# Designing an antibody Fv against a bacterial HicB-like antitoxin

The target is a bacterial HicB-like antitoxin domain-containing protein: MKTTNYIAFLYKDEDSDAYNIVIPDIEGAFSYGDNFEHAVEMAKELLEISIDDPNNLPIAHQLKYFTSQKLEELDIPKDSIPQIIEYKQKAKKRITVNLHISALNAIDEYMGKNGLKNRSAFLEDSALLRLSSN

The starting Fv, numbered sequentially along each chain: VH: EVQLVESGGGLVQPGRSLRLSCAASGFTFSDYYMHWVRQAPGKGLEWVSGISGSSSITDYADSVKGRFTISRDNAKNSLYLQMNSLRAEDTALYYCAKDENAGGGVYWYMGYWGQGTLVTVSS VL: DIQMTQSPSSLSASVGDRVTITCRASQSSMNQLNWFQHKPGKAPKLLIYGASKLQSGVPSRFSGSGSGTDFTLTISSLQPEDFATYYCQQLNRNRKFTFGQGTKLEIK

Structure prediction before any mutation:
């Protein structure tokens, strides 16, 4: 399995304790977190869902490429905190699916009764379980 | 079912204030970014303001910054827009919109909208 | 400051026609470009997000394409319920949203 490391830059929002996130090597990859620790978590998720074709990865520059001059050219604050984020082929993708309303209701009822809160994790775990039993 | 119901619109004189409300139901309100969008008579849509689920981030269009304040009360599932120093150009139908972004996701899109509340600023 | 220009501002078309509406941004959208349908007396309805991704419940005759500064909404076979005003919307890194001026699609 081949892995590729990208650099996310985290910087404090001007008007709050929130942090902004940008991954300059990936077009359109920006987000935020409510605080620094949350922003680190969100940077990992941002990377996973920003890559549409895992077989054609954007060029990943190493940290030394991002000099103060380069950051200025990219409109990234010079006091930004770099985070090294690894991309793996099994990264998450956001998808949209259609389910019958009765099935969705049954899923939500089951999850509620069992204290489960993450519908995506439930659906993925359930599908993997079925695949492993066949 | 996601539902958004705006209220608080009305006729108001220039320079006065008005507070809009949006009652939300059918989703975990505190998880989602929320917006106000307006449409002046005979004009297109204009984004006004947005707020993160925790209220950690508030954003404003330049045309309203310093005059309008977005807020939310997550215990009441309610979004607010405090509009001060109103001008004739603020006359519009104001929509409440739910973003599908839940706390820093990648895609930002207003998936559900209310029916709007009308604000008329006139002498 | 982002400017969004839609073309055409209005058009007339018949049921069954293929319709194309374009949107040009003054700055790259970073694929944060959305398309909305708006009918008089109703709330706006999201059609396309992320330039090309179809919102749940939207008919497959709607499609979006483009990147950078130039984007297209296509309706492959126009239906009676598709006569409306269409808006593109861009989002920038500072969480500022800008709508295009709108394209009114009328019955020919």
């Amino acid at each position: 399995m081949k892995t590729t490391n990208y650099i996310a830059f985290l910087y404090k929002d001007e008007d709050s304790d929130a942090y902004n996130i940008v991954i300059p090597d990936i077009e359109g990859a920006f987000s935020y977190g409510d605080n620094f620790e949350h922003a680190v978590e969100m940077a990992k998720e941002l990377l996973e869902i920003s890559i549409d074709d895992p077989n054609n990865l954007p060029i990943a520059h190493q940290l030394k490429y991002f000099t103060s001059q380069k950051l200025e050219e990219l409109d990234i604050p010079k006091d930004s905190i770099p985070q090294i984020i690894e991309y793996k082929q099994k990264a998450k993708k956001r998808i949209t699916v259609n389910l019958h309303i009765s099935a969705l209701n049954a899923i939500d009822e089951y999850m509620g009764k069992n204290g489960l809160k993450n519908r995506s994790a439930f659906l993925e775990d359930s599908a993997l379980l079925r695949l492993s039993s066949n | 079912e996601v539902q958004l119901v705006e209220s608080g619109g009305g006729l108001v004189q220039p320079g006065r204030s008005l507070r809009l409300s949006c009652a939300a139901s059918g989703f975990t309100f505190s998880d989602y970014y929320m917006h106000w969008v307006r449409q002046a008579p005979g004009k297109g849509l204009e984004w006004v303001s947005g707020i993160s689920g925790s209220s950690s981030i508030t954003d404003y269009a330049d045309s309203v910054k310093g005059r309008f304040t977005i807020s939310r009360d997550n215990a009441k599932n309610s979004l607010y827009l405090q509009m001060n120093s109103l001008r004739a150009e603020d006359t519009a139908l104001y929509y409440c919109a739910k973003d599908e972004n839940a706390g820093g996701g990648v895609y930002w899109y207003m998936g559900y909208w209310g029916q709007g509340t009308l604000v008329t600023v006139s002498s | 400051d982002i400017q969004m220009t839609q073309s055409p501002s209005s058009l007339s078309a018949s049921v069954g026609d293929r319709v194309t509406i374009t949107c040009r941004a003054s700055q790259s959208s970073m694929n944060q470009l959305n398309w909305f349908q708006h009918k008089p007396g109703k709330a706006p309805k999201l059609l396309i997000y992320g330039a090309s991704k179809l919102q749940s419940g939207v008919p497959s005759r709607f499609s979006g394409s483009g990147s950078g500064t130039d984007f297209t909404l296509t309706i492959s076979s126009l239906q009676p319920e598709d006569f409306a005003t269409y808006y593109c919307q861009q989002l920038n890194r500072n969480r500022k949203f800008t709508f295009g001026q709108g394209t009114k699609l009328e019955i020919k």

All structures and effects described here are computational predictions, not measurements.

## VH Y33H, VH S54N and VL S28D

Together, these mutations are predicted to improve binding over the starting Fv. VH H33 packs against target Y32 as the tyrosine did, and adds a hydrogen bond to it. VH N54 preserves the serine's hydrogen bond to target D34, while VL D28 makes no steady contact where serine grazed target E27. The added bond is a plausible source of the gain, though no mutation is isolated. This design becomes the reference, the best so far, on which the next is built.

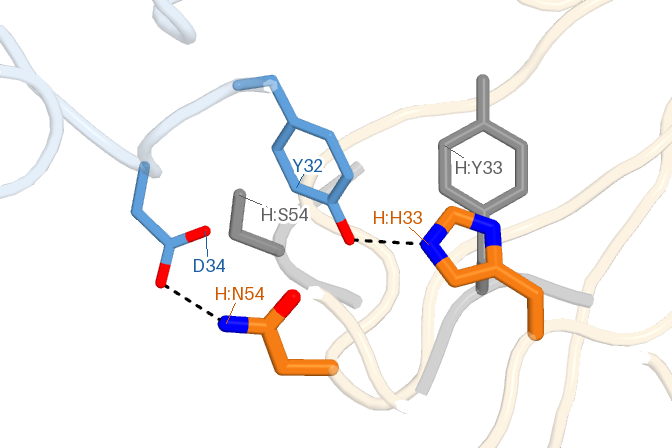
VH Y33H and S54N beside target Y32 and D34, with old side chains gray, new ones orange and target residues blue. Here and below, any dashes link polar atoms that lie close in one sampled model; only those that persist from model to model count as bonds in the text.

## VL L91I

Predicted binding is essentially unchanged by VL L91I. Leucine and isoleucine both pack against target F30 from CDR-L3, so this aromatic ring seems to accept either branching pattern. The reference keeps leucine.

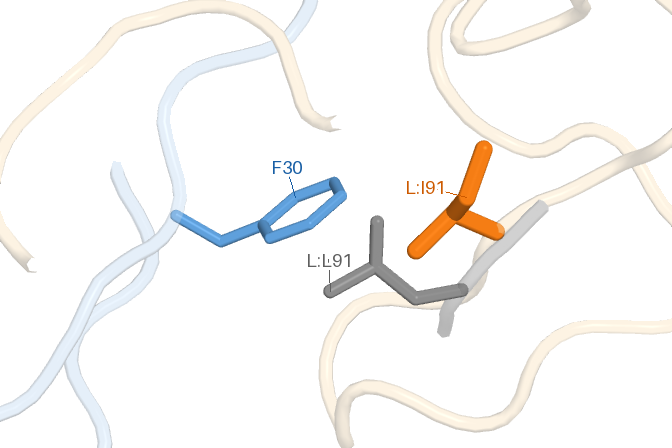
VL L91I beside target F30.

## VH D31E, VH S52P and VL R95S

This combination is predicted to impair binding severely, and yields no reliable pose. In the reference, VH D31 forms a salt bridge with target R119, and VH S52 rests against target Y32. VL R95 makes a salt bridge with target D13 and a hydrogen bond to target N20. Serine has neither arginine's reach nor its charge, but the proline could also distort CDR-H2. All three mutations are dropped.

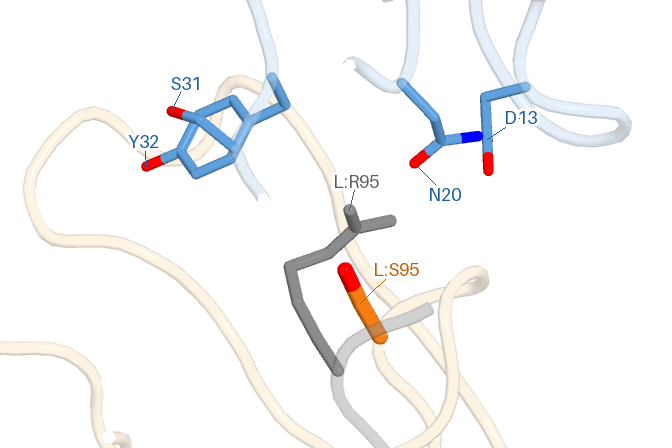
VL R95S with target D13, N20, S31 and Y32.

## VL M30H and VL N94K

With VL M30H and N94K, predicted binding stays about level. The CDR-L1 methionine only brushes the target's I26–F30 stretch, whereas histidine packs against target E27 and hydrogen-bonds to it. In exchange, VL N31 loses its bond to E27, and VL K94 gives up the asparagine's bond to target Y11. An unfavorable approach between VH D59 and target D13 also disappears. Gains and losses may cancel, and the reference stands.

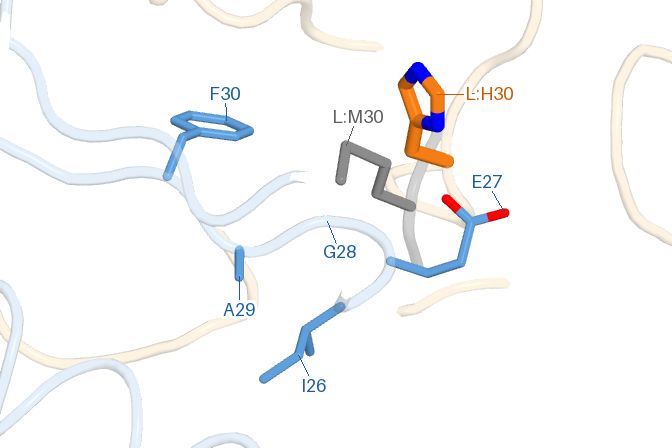
VL M30H along target residues I26 to F30.

## VL M30K and VL N92Y

This pair is predicted to impair binding. VL K30 packs against target E27 but forms no salt bridge, and VL Y92, despite its size, only grazes target F30 and D75. Meanwhile VH H33 loses both its packing and its hydrogen bond with target Y32, and VL N94 loses its bond to target Y11. Those indirect losses probably outweigh the modest new contacts, so neither mutation is kept.

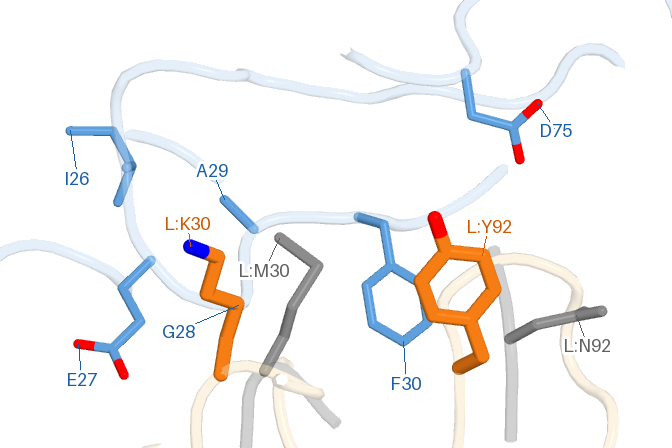
VL M30K and N92Y with target I26 to F30 and D75.

## VH V106L

On its own, VH V106L is predicted to improve binding. This CDR-H3 position packs against I49 and S50 on a target helix both before and after the change. Since the partners are the same, the likely explanation is fit: leucine reaches farther than valine and may cover the nonpolar I49 surface more snugly. This design becomes the reference.

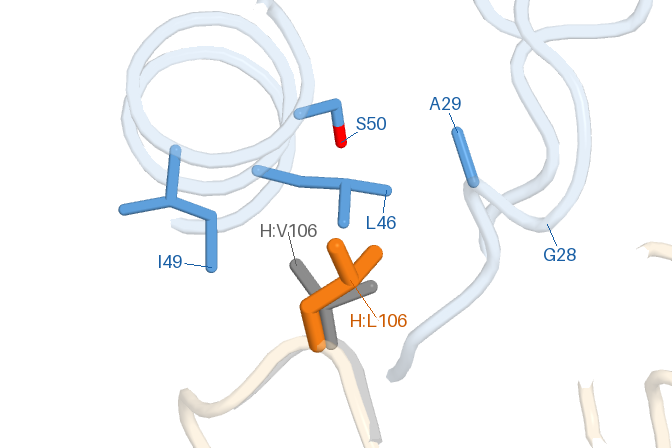
VH V106L with target G28, A29, L46, I49 and S50, the old binder overlaid on the new pose.

## VH S52P, VH G104L and VL L91I

These three mutations are predicted to impair binding. VH P52 still packs against target Y32, and VL I91 against target F30. VH L104 gains packing on target M42 and E45, where glycine skimmed M42 and I49, and VH I57 picks up target D13. However, VH L106 comes off target I49, and VH H33 loses its hold on target Y32. Adding a proline and removing a glycine may reshape the loops at the expense of established contacts. The reference is unchanged.

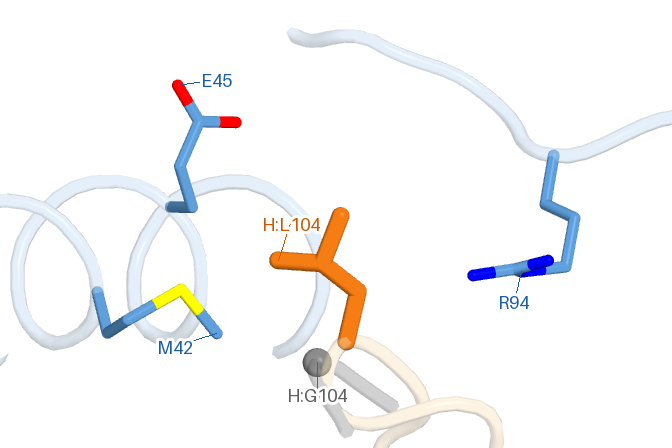
VH G104L with target M42, E45 and R94, the old binder overlaid on the new pose.

## VH S56Q and VL R95S

Here the prediction is a large impairment of binding, with no dependable pose. In the reference, VH S56 bonds through its backbone to target S16, and both packs against and hydrogen-bonds to target D34. Glutamine may be too long for that spot. VL R95S again removes the side chain that engages target D13 and N20, making it a recurring suspect. Both mutations are discarded.

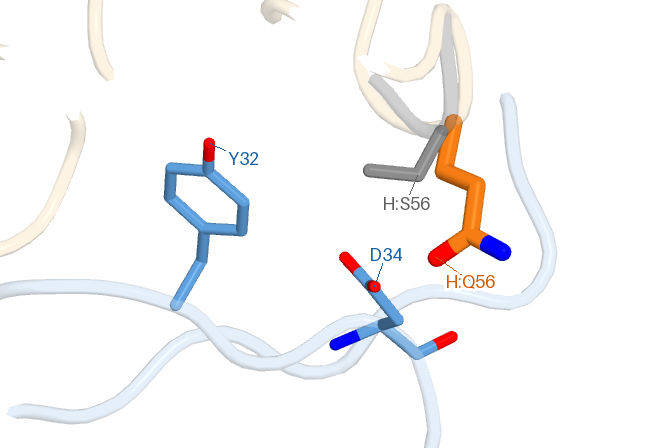
VH S56Q near target Y32 and D34, the variant overlaid on the reference pose.

## VH G105R and VL R95D

VH G105R with VL R95D is predicted to impair binding sharply. No credible pose emerges, so any explanation rests on the reference. There, VH G105 lightly touches target I49, a poor partner for a bulky, charged arginine. Aspartate at VL 95 would put a negative charge where arginine pairs with target D13. Either change could be costly, and neither is carried forward.

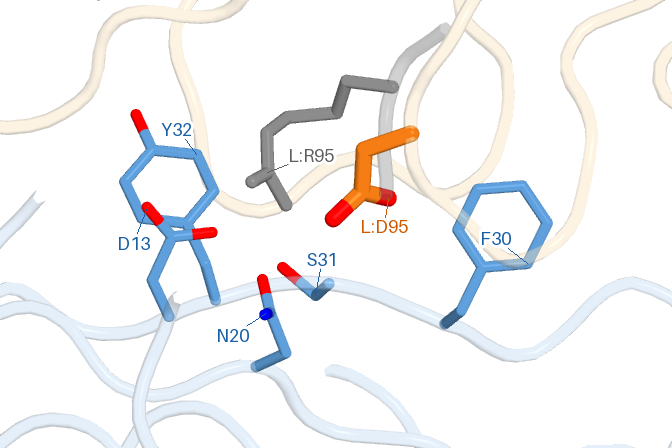
VL R95D with target D13, N20, F30, S31 and Y32, the variant overlaid on the reference pose.

## VL M30N

A large impairment of binding is predicted for VL M30N alone. In the current reference, methionine packs against target E27, G28 and F30; asparagine instead hydrogen-bonds to target S50. VL R95 gains packing on target Y32, but VL L91 leaves target F30, VL N94 loses its bond to target Y11, and VH S56 stops packing on target D34. The small amide seems to draw the Fv into a poorer arrangement, so methionine stays.

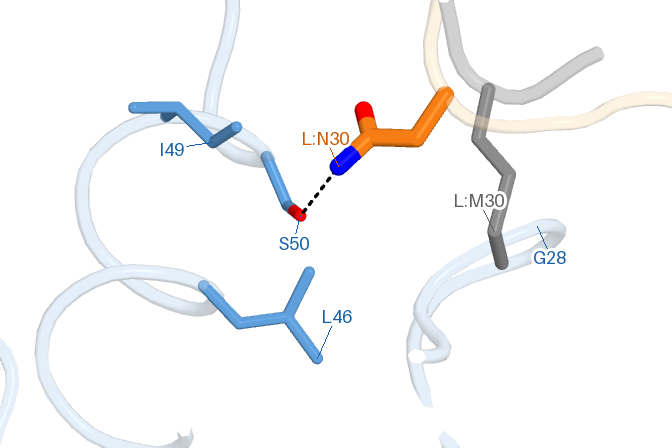
VL M30N with target G28, L46, I49 and S50, the old binder overlaid on the new pose.

## VH S56D, VL N92D and VL R95E

These mutations are predicted to impair binding heavily, leaving no trustworthy pose. All three introduce carboxylates near an acidic surface. VH D56 replaces a hydrogen-bond partner of target D34, and VL E95 replaces the salt-bridge partner of target D13. VL N92 has only a glancing contact with target F30 to lose. Charge repulsion is a reasonable inference, and the reference stands.

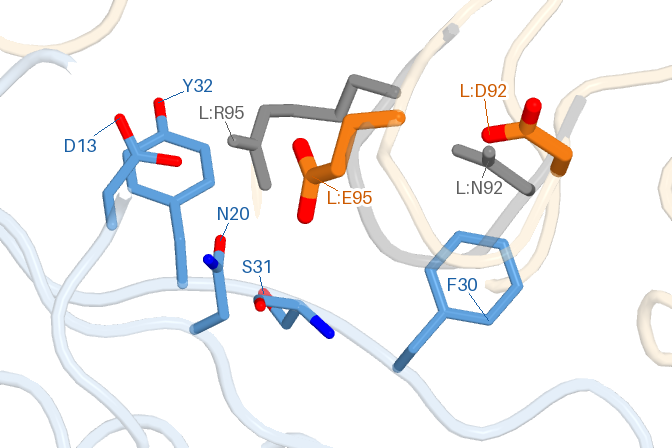
VL R95E and N92D with target D13, N20, F30, S31 and Y32, the variant overlaid on the reference pose.

## VH I57G and VH L106I

For this pair, predicted binding is greatly impaired and the pose cannot be assigned reliably. Glycine removes the CDR-H2 side chain that packs against target A18 and Y32. Isoleucine at VH 106 remains nonpolar but branches close to the backbone, like the original valine, and may fit target I49 and S50 less well than leucine. Their contributions cannot be separated, and both are dropped.

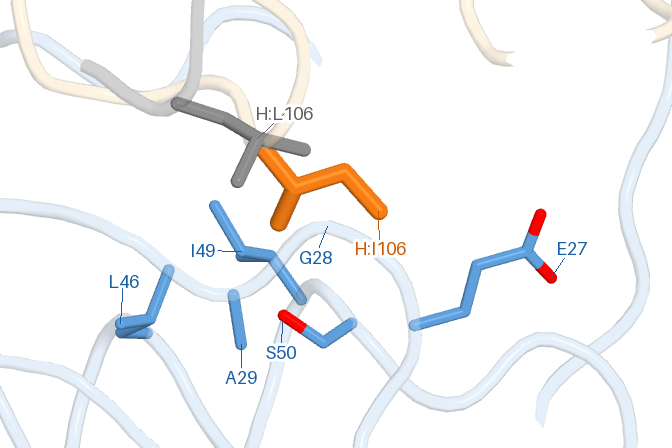
VH L106I with target E27, G28, A29, L46, I49 and S50.

## VH H33W

VH H33W makes no appreciable difference to predicted binding. Like histidine, tryptophan offers an aromatic ring with an NH group, and it both packs against and hydrogen-bonds to target Y32. VH S56 loses its packing on target D34. The larger ring appears tolerated without net benefit, so the reference keeps histidine.

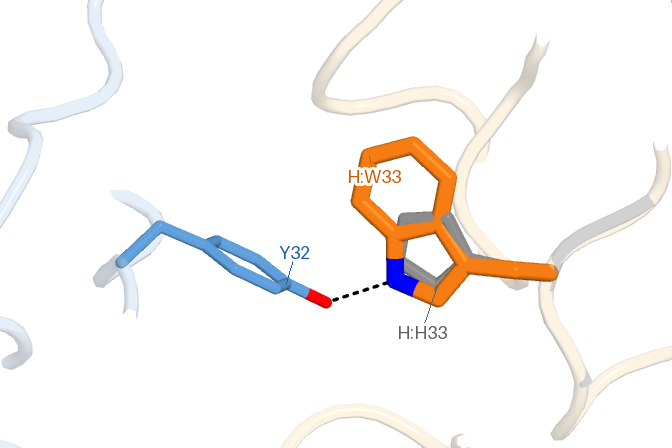
VH H33W beside target Y32, the old binder overlaid on the new pose.

## VL N31L, VL R93K and VL N94G

This design is predicted to impair binding substantially. VL L31 packs against target G28, where asparagine grazed E27. VL K93 keeps arginine's contacts with target F30 and the D75 backbone and adds a D75 salt bridge, but trades target V22 and L74 for Y11. VL G94 bonds through its backbone to target N20, replacing the bond to Y11.

The whole pose shifts. VL L91 and N92 now engage target Y32 and VL R95 reaches target S16, while VH H33 loses Y32 and VH N54 loses target D34. The VL gains apparently cannot compensate, and nothing is retained.

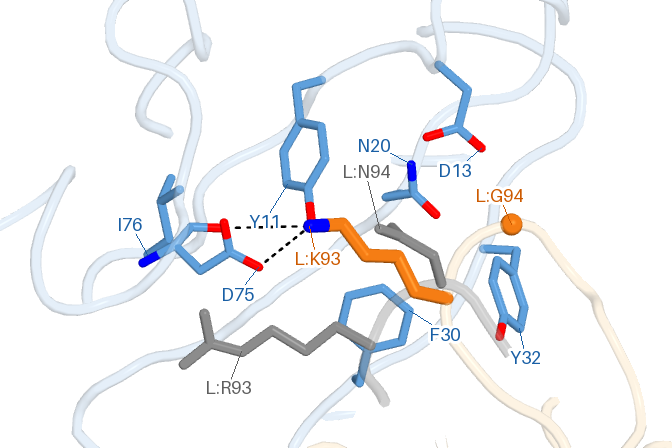
VL R93K and N94G with target Y11, D13, N20, F30, Y32, D75 and I76.

## VL N31K and VL R93Q

Together, VL N31K and R93Q are predicted to improve binding. VL K31 still only brushes target E27, and now D52 as well. VL Q93 preserves arginine's packing on target V22 and F30 and its bond to the D75 backbone, losing the one to the L74 backbone. Lysine may suit its acidic neighbors, but the contacts do not clearly explain the gain. Both mutations enter the reference.

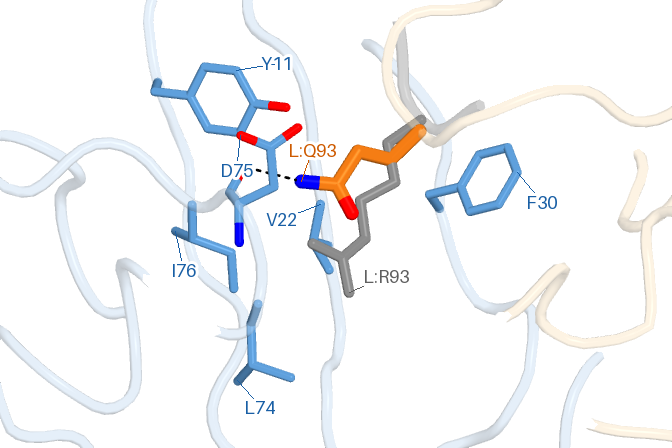
VL R93Q with target Y11, V22, F30, L74, D75 and I76.

## What this target wants from a binder

The best design overall carries VH Y33H, S54N and V106L with VL S28D, N31K and R93Q: VH: EVQLVESGGGLVQPGRSLRLSCAASGFTFSDYHMHWVRQAPGKGLEWVSGISGNSSITDYADSVKGRFTISRDNAKNSLYLQMNSLRAEDTALYYCAKDENAGGGLYWYMGYWGQGTLVTVSS VL: DIQMTQSPSSLSASVGDRVTITCRASQDSMKQLNWFQHKPGKAPKLLIYGASKLQSGVPSRFSGSGSGTDFTLTISSLQPEDFATYYCQQLNQNRKFTFGQGTKLEIK

It is predicted to bind far better than the starting Fv, although its modelled interface is only moderately confident.

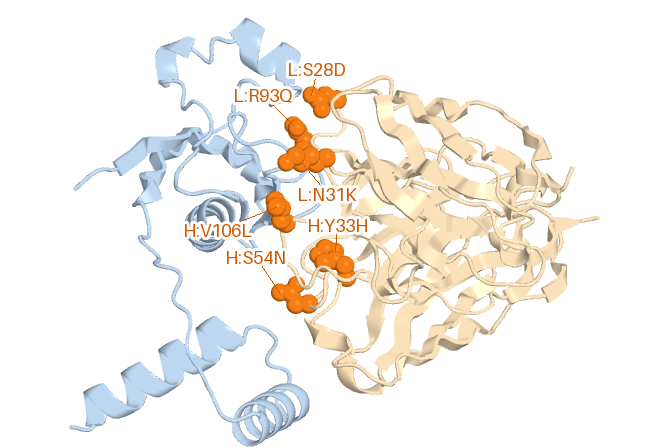
The final complex, with the target pale blue, the binder pale orange and the mutated side chains as orange spheres.

The predictions favor close packing around two aromatics on a target strand. Target Y32 is met by VH I57, VH W108 and a hydrogen-bonding ring at VH 33, either histidine or tryptophan. Target F30 is met by VL Q32, VL Q93 and leucine or isoleucine at VL 91. Beside these, leucine at VH 106 suits target I49 and S50, and VL M30 covers target E27 and G28.

Around this core, the predictions favor neutral hydrogen-bond donors at VH 54 and 56 for target D34, asparagine at VL 94 for target Y11, and positive charge facing the target's acidic loop. VH K65 pairs with target E14 and D15, and VL R95 with target D13. Every design replacing that arginine lacks a reliable pose, though each carries other mutations too. VL 93 does not need a positive charge.

They disfavor asparagine at VL 30, carboxylates aimed at target D13 or D34, and new contacts that come at the expense of VH H33's grip on target Y32. Two like-charge pairs remain, VH D59 near target D13 and VL D28 near target E27, and whether mutating those aspartates would help is untested.